Design review: a nanobody against a hemerythrin-like domain protein from Archangiaceae

One small serine stands out in the chosen site on the target. Binding loop 3 (CDR3) of the starting nanobody crowds around it, with three glycine or aspartate residues bonding to it through their own backbones, while greasy side chains pack beside it. Around this serine lie helices that offer methionine, leucine and alanine, with a few charged residues among them. The target is a hemerythrin-like domain-containing protein, and the binder is a single-domain antibody of 118 residues. Everything said here about structure and binding is computed, not measured.

Target sequence: MSTPSTPPRYDFYSPIHKGLRRTMSRLLERMGSANFADAAQSSAILGELRVLLEACSHHIKHENTFIHPTIEERLKGASSKTAQEHEGHRKELAELQHQADALQQAPEQARPALAHTLYLSFSRFVGENLAHMAEEEQELMGKLHAHFSDAELMAMEGKILSTIAPDLMMTFMTMMIPAMNRDERAAVLGGMKQAAPPEAFNAVLQVAARPNLDTADWQDLTRKLGVSA
Starting nanobody: QVQLVETGGGLVQPGGSLKLSCAASGSLYWPVMVGWYRQAPGKQRELVATMFFYGSTISEDSVKGRFTISRDNAKNTVYLQMNSLKPEDTAVYYCNAFLPGDDGKDYWGQGTQVTVSS

In silico complex, binder last:
Amino acid sequence: MSTPSTPPRYDFYSPIHKGLRRTMSRLLERMGSANFADAAQSSAILGELRVLLEACSHHIKHENTFIHPTIEERLKGASSKTAQEHEGHRKELAELQHQADALQQAPEQARPALAHTLYLSFSRFVGENLAHMAEEEQELMGKLHAHFSDAELMAMEGKILSTIAPDLMMTFMTMMIPAMNRDERAAVLGGMKQAAPPEAFNAVLQVAARPNLDTADWQDLTRKLGVSA
Amino acid sequence: QVQLVETGGGLVQPGGSLKLSCAASGSLYWPVMVGWYRQAPGKQRELVATMFFYGSTISEDSVKGRFTISRDNAKNTVYLQMNSLKPEDTAVYYCNAFLPGDDGKDYWGQGTQVTVSS
């Protein structure tokens, strides 16, 4: 049961998918228990939903623009199913945004029915996306590992990362960091401490990590990074 | 506007060492990925080593253990330490960077010649 001495293959799906899974799951739970007649709860949840929907839209665009065409150059047809599923998800994203807008504009007595409709629509979207992301990691990533070097996979991700403006990058990091385990956080933020300007590292630490980790996870991270202890 | 300038190339005997430098001028943007590529005459440009902004690196198999990528954040400079040089390492070496917000556009230096010959 020993692990091989070779490093694991490069995986550009897992970190962002863990972030999206966590965000979707937590928001689904909060929608189920929320009182949408309460203006503060309603506003907070709908605001978080809109951030998530925007992130999903960008994530779909990144895959369709930078990953699928590169796959198709070498493995024609390999991304066809996931590309078709993306079309359906884009329609669902538009429907969820419409329902969120309708709920936000509704008088108090209409909110429970609209909230229930939104909750069921979001539940379906979450279920479909969880299955979709698992398939990408289990099947498509496997084909990528069989036919592309890690250097080629990193180059695909590099192109995606270069398109992301700083505010969107912070949104993604805010989703991803709390979805990591302690060793993964230490690796990513430790790498940034070494390789990024101090201001960029501190911004990610204070905006993406600190508000989103519980006390024990925060203390573990700062100890491993050797910061502010 | 970013310019990448490589230095440190030259003629060296087999078994020798060189350290290449890539200095960025202009923008203070932090590269999301920075690395070194090489191109021998008549061949396609190939990756030598690369580093992401979170410190992850990868090197081409033929240079593992011999070449090391590193960076000095204060100088906005990336290095390639090349040891145990072989004649097949002869190439023009290019610095490459991907910067945030440039729609997948990458930047290349002019290149520096490394020649390994007795």

Residues are numbered straight along each chain, not by an antibody scheme. The serine is target Ser162. In the starting model Gly101, Asp102 and Gly104 of the binder reach it, and Phe98 packs on it and on target Lys159. CDR2 lies over target Met154 and Glu157, and Trp30 in CDR1 covers target Ala196 and Pro197.

1. The first step makes two replacements in CDR2, Phe53Leu/Ile58Leu. Phe53 packs on target Met192, and Ile58 sits against target Asp150, Ala151 and Met154. The pair is a far poorer predicted binder than the starting design, which stays the current lead. The model settles on no reliable placement, so there are no new contacts to read. Losing the aromatic ring at 53 may contribute, but the two changes cannot be separated.

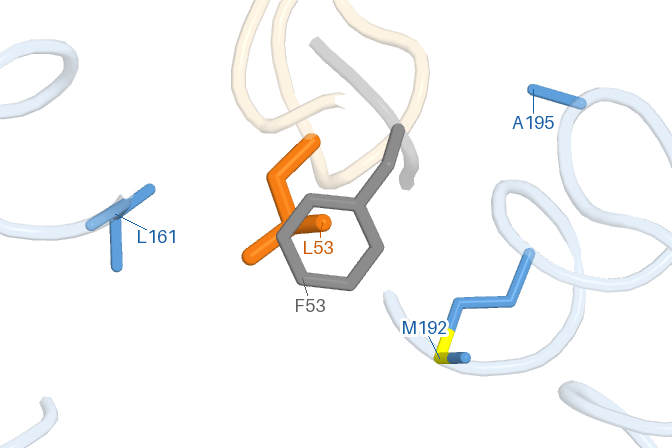
Phe53Leu, with target Leu161, Met192 and Ala195. Dashes in these pictures mark polar contacts in a single prediction; some don't hold up in repeat predictions, and the text doesn't count them.

2. Next comes Trp30Tyr/Gly104Arg, one replacement in CDR1 and one in CDR3. Trp30 packs on target Ala196 and Pro197, while Gly104 uses its backbone to hydrogen-bond Ser162. Predicted affinity drops sharply, and the current lead is unchanged. Again the binder is not placed reliably. A large, charged arginine may be hard to fit where glycine had no side chain at all, though the smaller ring at 30 could matter as well.

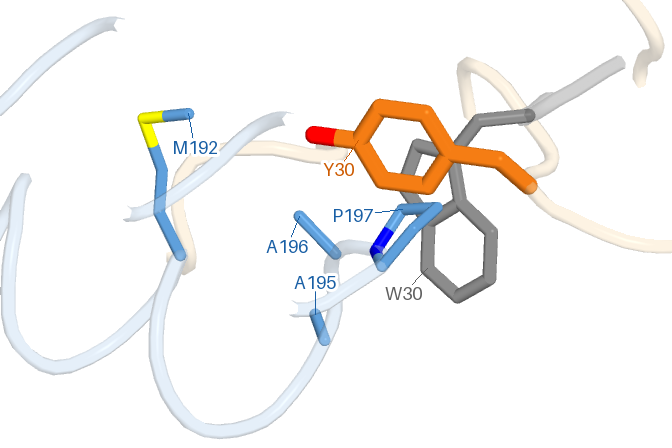
Trp30Tyr, with target Met192, Ala195, Ala196 and Pro197.

3. This step is Phe52Ile, in CDR2. Phe52 packs on target Tyr10, Met154 and Glu157. The replacement is expected to help, and it becomes the current lead. Ile52 keeps Met154 and Glu157, gives up Tyr10 and gains target Leu161; nearby, the Asn73 side chain hydrogen-bonds to the backbone of Ala195. A compact aliphatic side chain probably suits the greasy Met154 and Leu161.

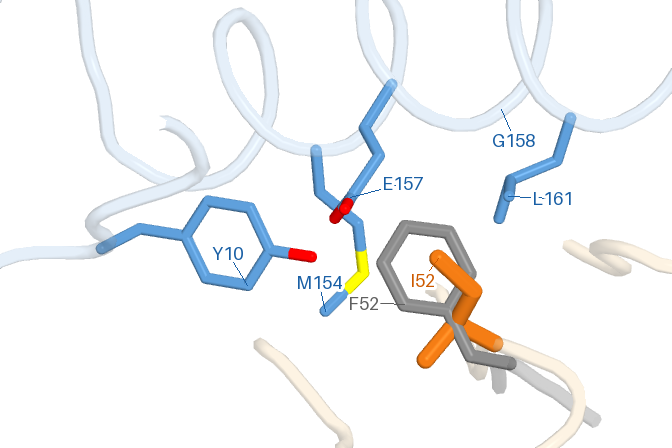
Phe52Ile, with target Tyr10, Met154, Glu157, Gly158 and Leu161.

4. Gly55Arg also falls in CDR2. Gly55 makes only slight contact with target Gly191 and Ala195. With arginine there, the modelled interaction gets stronger, and the replacement is carried forward. Arg55 forms a salt bridge with target Glu157, hydrogen-bonds to Tyr10 and to the backbone of Asp11, and packs on Tyr10 and Met154. Neighbouring Tyr54 trades its hydrogen bond to Tyr10 for packing on Leu161. The likely gain is a positive charge meeting an acidic residue.

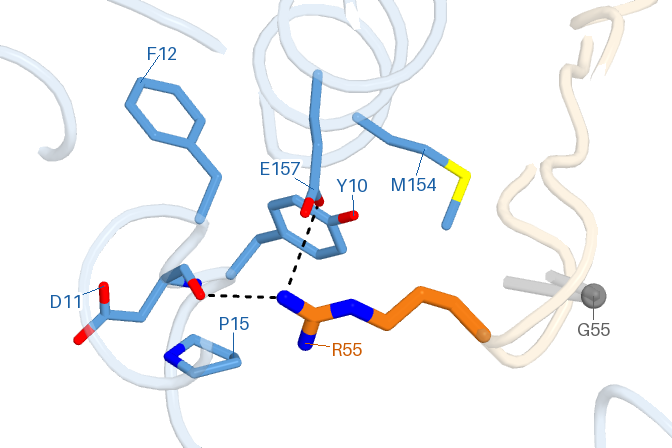
Gly55Arg, with target Tyr10, Asp11, Phe12, Pro15, Met154 and Glu157.

5. Phe53Trp returns to CDR2. In the current lead, Phe53 packs on target Leu161, Met169 and Met192 and shares a backbone hydrogen bond with Met192. The tryptophan version is a poorer predicted binder and is set aside. Trp53 keeps the two methionines and adds Ala196, but Leu161 and the backbone bond are lost, as is Trp30's contact with Ala200. The larger ring system may simply fit less well here.

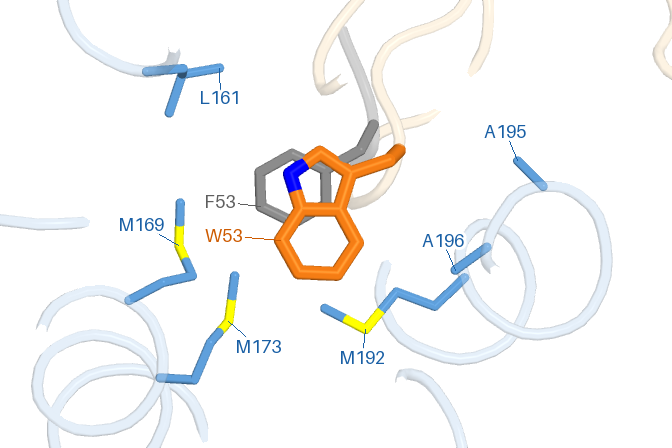
Phe53Trp, with target Leu161, Met169, Met173, Met192, Ala195 and Ala196.

6. Leu99Lys tests a CDR3 position with no lasting contact to the target. Predicted affinity decreases, so the current lead stands. Lys99 has no lasting contact either, and the contacts therefore do not explain the loss.

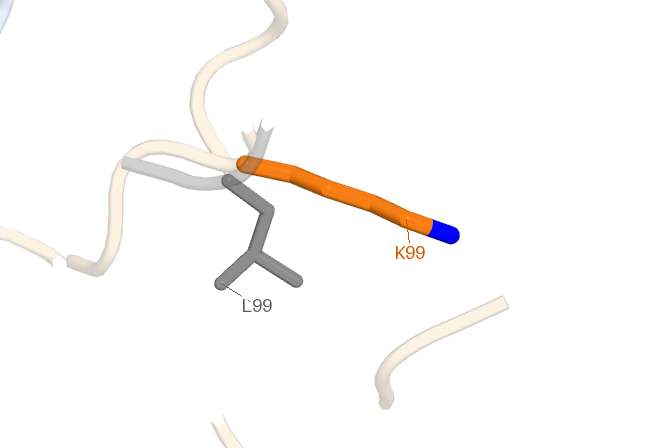
Leu99Lys, with no target residue near enough to show.

7. Pro100Met is another CDR3 replacement. Pro100 only grazes target Ser162 and Thr163. Predicted affinity is essentially unchanged, and the current lead is kept. Met100 packs on target Pro166 and Met169, Arg71 now packs on Ala195, and Asn73 packs there too while its side chain bonds to the backbone of Gln194. Longer, greasy methionine plausibly finds more surface, yet the added contacts bring no predicted benefit.

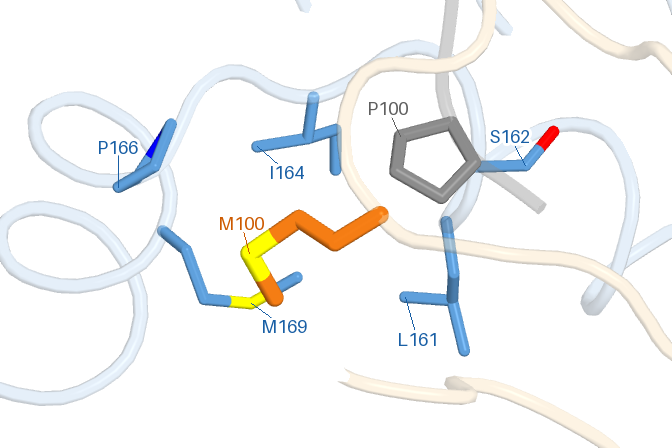
Pro100Met, with target Leu161, Ser162, Ile164, Pro166 and Met169.

8. Asp103Gly removes a side chain from CDR3. Asp103 packs on target Thr65. The change is expected to hurt, and the current lead remains. Gly103 gains a backbone-to-backbone hydrogen bond with Ser162, while Arg55 loses its bond to the backbone of Asp11. Glycine has neither the side chain nor the negative charge of aspartate, which may be what is missed.

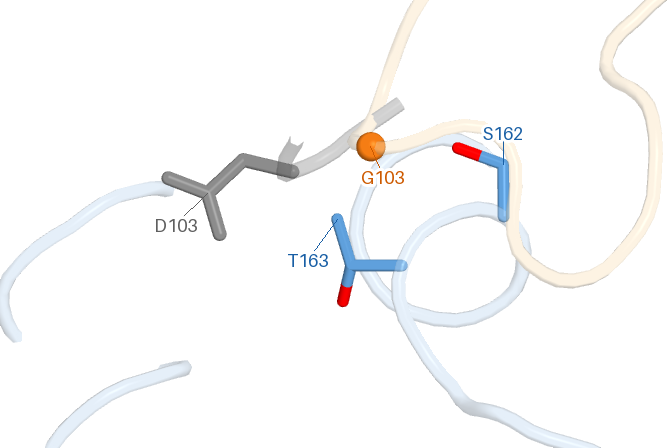
Asp103Gly, with target Ser162 and Thr163.

9. Asp106Ser lies near the end of CDR3. Asp106 makes a salt bridge with target Lys159. Here the modelled interaction gets much weaker, and the replacement is dropped. Ser106 has no lasting contact with the target. Serine is uncharged, so the probable cause is the loss of the partner for Lys159.

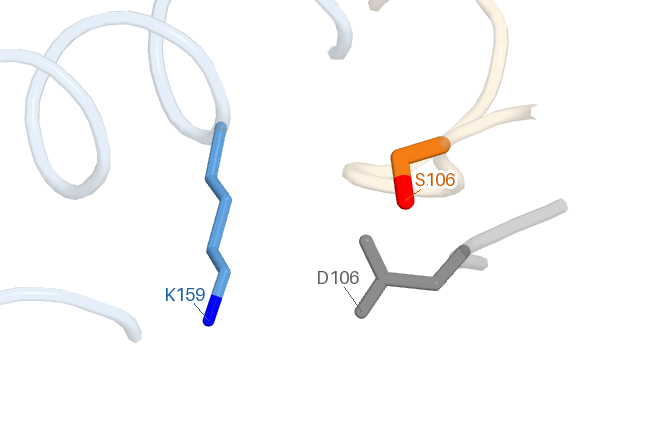
Asp106Ser, with target Lys159.

10. Phe53Trp/Arg55Tyr changes two CDR2 residues together. Phe53 packs on Leu161, Met169 and Met192 and pairs with the backbone of Met192; Arg55 holds Glu157, Tyr10, Met154 and the backbone of Asp11. The double replacement has lower predicted affinity than the current lead, which stays. Trp53 now only brushes Ala195, and Tyr55 holds nothing steadily. Tyr54 also loses Leu161 and Val188, and Ile58 loses Tyr10. Tyrosine cannot supply arginine's charge, but the result belongs to the pair.

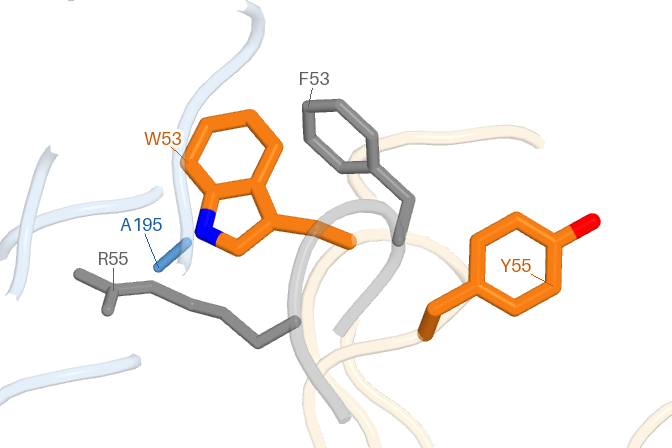
Phe53Trp/Arg55Tyr, with target Ala195.

11. Ile52Val/Arg55Leu is another CDR2 pair. Ile52 packs on target Met154 and Leu161, and Arg55 has the contacts just described. This pair, too, is a poorer predicted binder, and the current lead holds. The binder shifts: Val52 packs on Gly158, and Leu55 has no lasting contact. Tyr54 gains Ala196 and Pro100 gains Ser162, but Trp30 loses Ala196 and Ala200, and Thr50 loses Met154. Uncharged leucine cannot form the salt bridge to Glu157, a likely part of the cost, though valine's share is unknown.

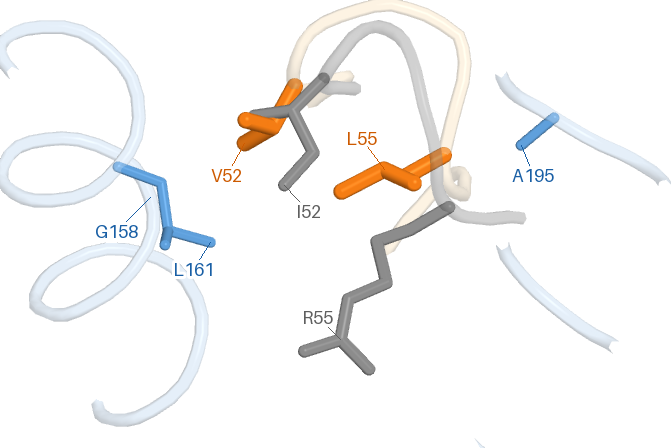
Ile52Val/Arg55Leu, with target Gly158, Leu161 and Ala195.

12. Tyr29Phe moves to CDR1. The Tyr29 side chain hydrogen-bonds to the backbone of target Ile164 and packs on Pro166. Predicted affinity barely moves, and the current lead stays. Phe29 has no lasting contact, and the binder shifts. Ile52 trades Met154 for Tyr10, Phe98 gains Ala155, Arg71 gains Ala195, Met33 loses Ala155 and Trp30 loses Ala200. Phenylalanine lacks the hydroxyl group; the gains elsewhere may offset that loss.

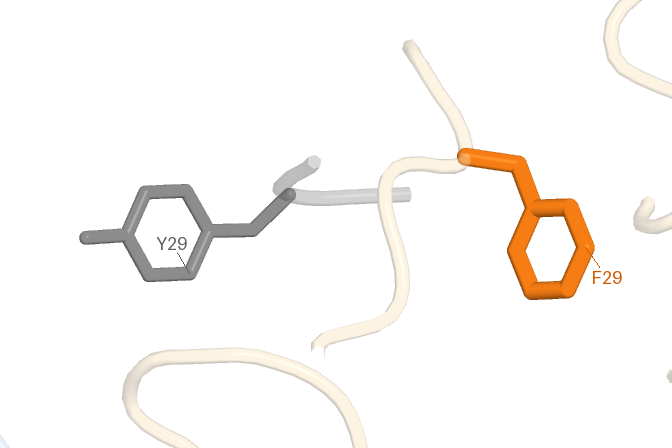
Tyr29Phe, with no target residue near enough to show.

13. Tyr54Phe makes a similar change in CDR2. Tyr54 hydrogen-bonds to target Glu157 and packs on Glu157, Leu161 and Val188. The phenylalanine version is expected to hurt binding and is not kept. Phe54 still packs on Leu161 and Val188 and adds Met192, while Arg71 gains Ala195. Without a hydroxyl it cannot make the bond to Glu157, which may outweigh the extra greasy contact.

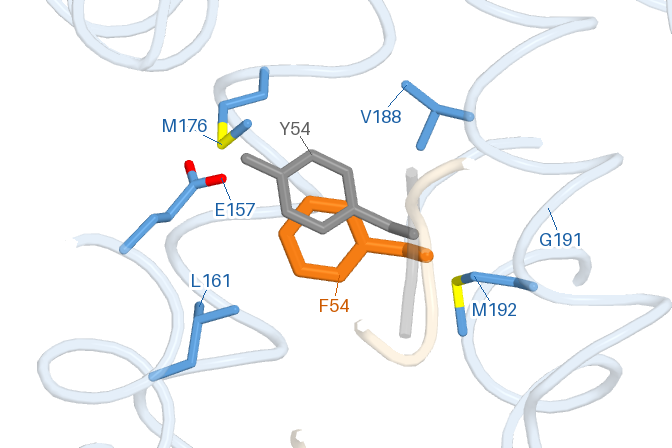
Tyr54Phe, with target Glu157, Leu161, Met176, Val188, Gly191 and Met192.

14. Tyr29Met/Arg55Glu joins CDR1 and CDR2. Tyr29 bonds to the backbone of Ile164 and packs on Pro166; Arg55 has its salt bridge to Glu157 and its contacts around Tyr10. The pair is a better predicted binder and becomes the current lead. Neither new side chain has a lasting contact. Instead the binder shifts: Gln44 packs on target Arg74, and the backbones of Arg45 and Leu47 bond to Arg74 and Glu152. Trp30 lets go of Ala196, Pro197 and Ala200. A glutamate would be repelled by Glu157, which may favor the move, but neither replacement can yet be credited alone.

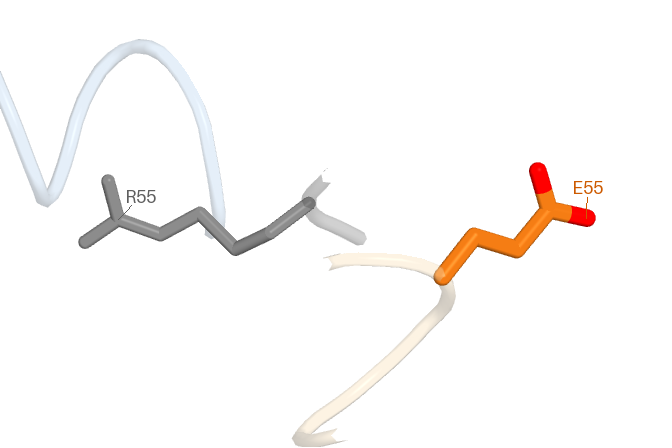
Tyr29Met/Arg55Glu, with no target residue near enough to show.

15. Glu55Arg puts arginine back at 55 while keeping Met29. Glu55 has no lasting contact with the target. Predicted affinity is far lower, and the current lead remains. The binder takes a different pose, in which Arg55 recovers its salt bridge to Glu157, its contacts with Tyr10 and its bond to the backbone of Asp11. Attraction to Glu157 may draw the binder away from the better placement. Beside Met29, then, glutamate is strongly preferred to arginine.

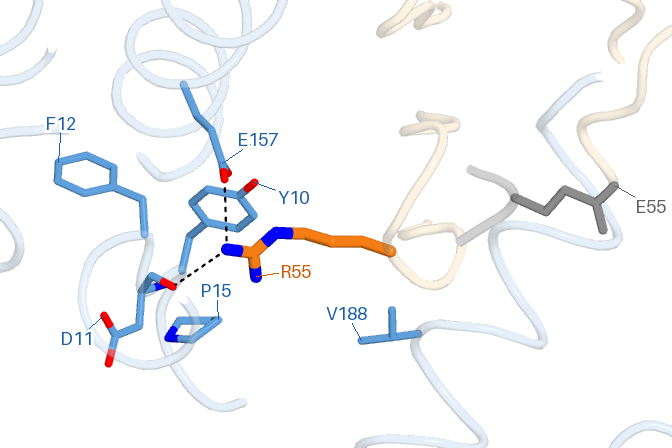
Glu55Arg, with target Tyr10, Asp11, Phe12, Pro15, Glu157 and Val188.

16. Met33Asn is in CDR1. Met33 packs on target Ala155 and Lys159. The asparagine version is a much poorer predicted binder, and the current lead is retained. The Asn33 side chain hydrogen-bonds to the backbone of Gly158, and Asn33 also bonds to Ser162. Those polar bonds do not make up for the change, perhaps because asparagine is shorter and less greasy than methionine.

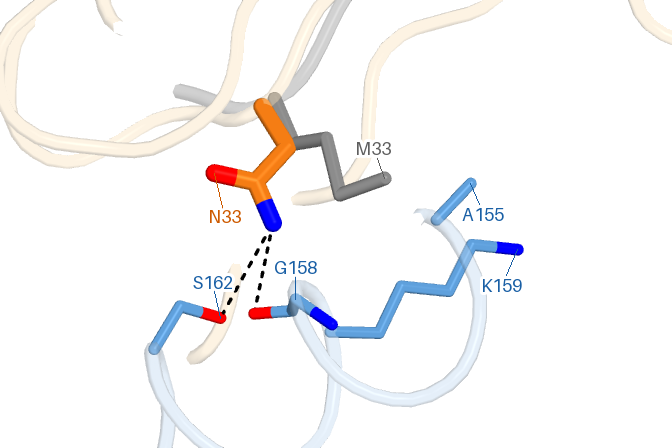
Met33Asn, with target Ala155, Gly158, Lys159 and Ser162.

The overall best is the lead from step 14, carrying Tyr29Met, Phe52Ile and, at 55, glycine changed to arginine and then to glutamate. It is predicted to bind far better than the starting design, with moderate confidence in its modelled interface.

Final nanobody: QVQLVETGGGLVQPGGSLKLSCAASGSLMWPVMVGWYRQAPGKQRELVATMIFYESTISEDSVKGRFTISRDNAKNTVYLQMNSLKPEDTAVYYCNAFLPGDDGKDYWGQGTQVTVSS

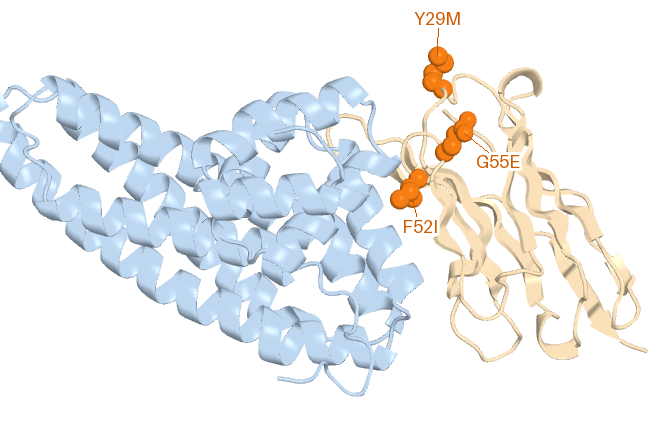
The whole final complex, target pale blue and nanobody pale orange, with the replaced side chains Met29, Ile52 and Glu55 as orange spheres.

What this target wants, as far as the predictions go, is acidic residues in CDR3 and greasy ones around them. Asp106 should stay, paired with target Lys159. Asp103 also deserves keeping; in the final model it pairs with Lys61. Phe98, never varied, packs on Phe66, Lys159 and Thr163.

Met33 should remain long and greasy against Ala155 and Lys159. At 53, phenylalanine is favored: tryptophan is worse alone, and leucine fails alongside a change at 58. Ile58 packs on Ala151 and Met154, though its own weight is untested. Isoleucine beats phenylalanine at 52; valine is unresolved.

Position 55 depends on its setting. Arginine improves on glycine in the early pose, but glutamate is favored beside Met29, where the framework residues Gln44, Arg45 and Leu47 reach Arg74 and Glu152. Met29's own share stays open. Tyr54 is favored over phenylalanine, although only the earlier pose tested this.

The predictions advise against removing the CDR3 acids, putting a polar side chain at 33, or restoring arginine at 55 in the final design. Lysine at 99 is also disfavored, for no visible reason, while 100 tolerates methionine. Arginine at 104 and tyrosine at 30 failed only as a pair, so caution there is sensible but unproven.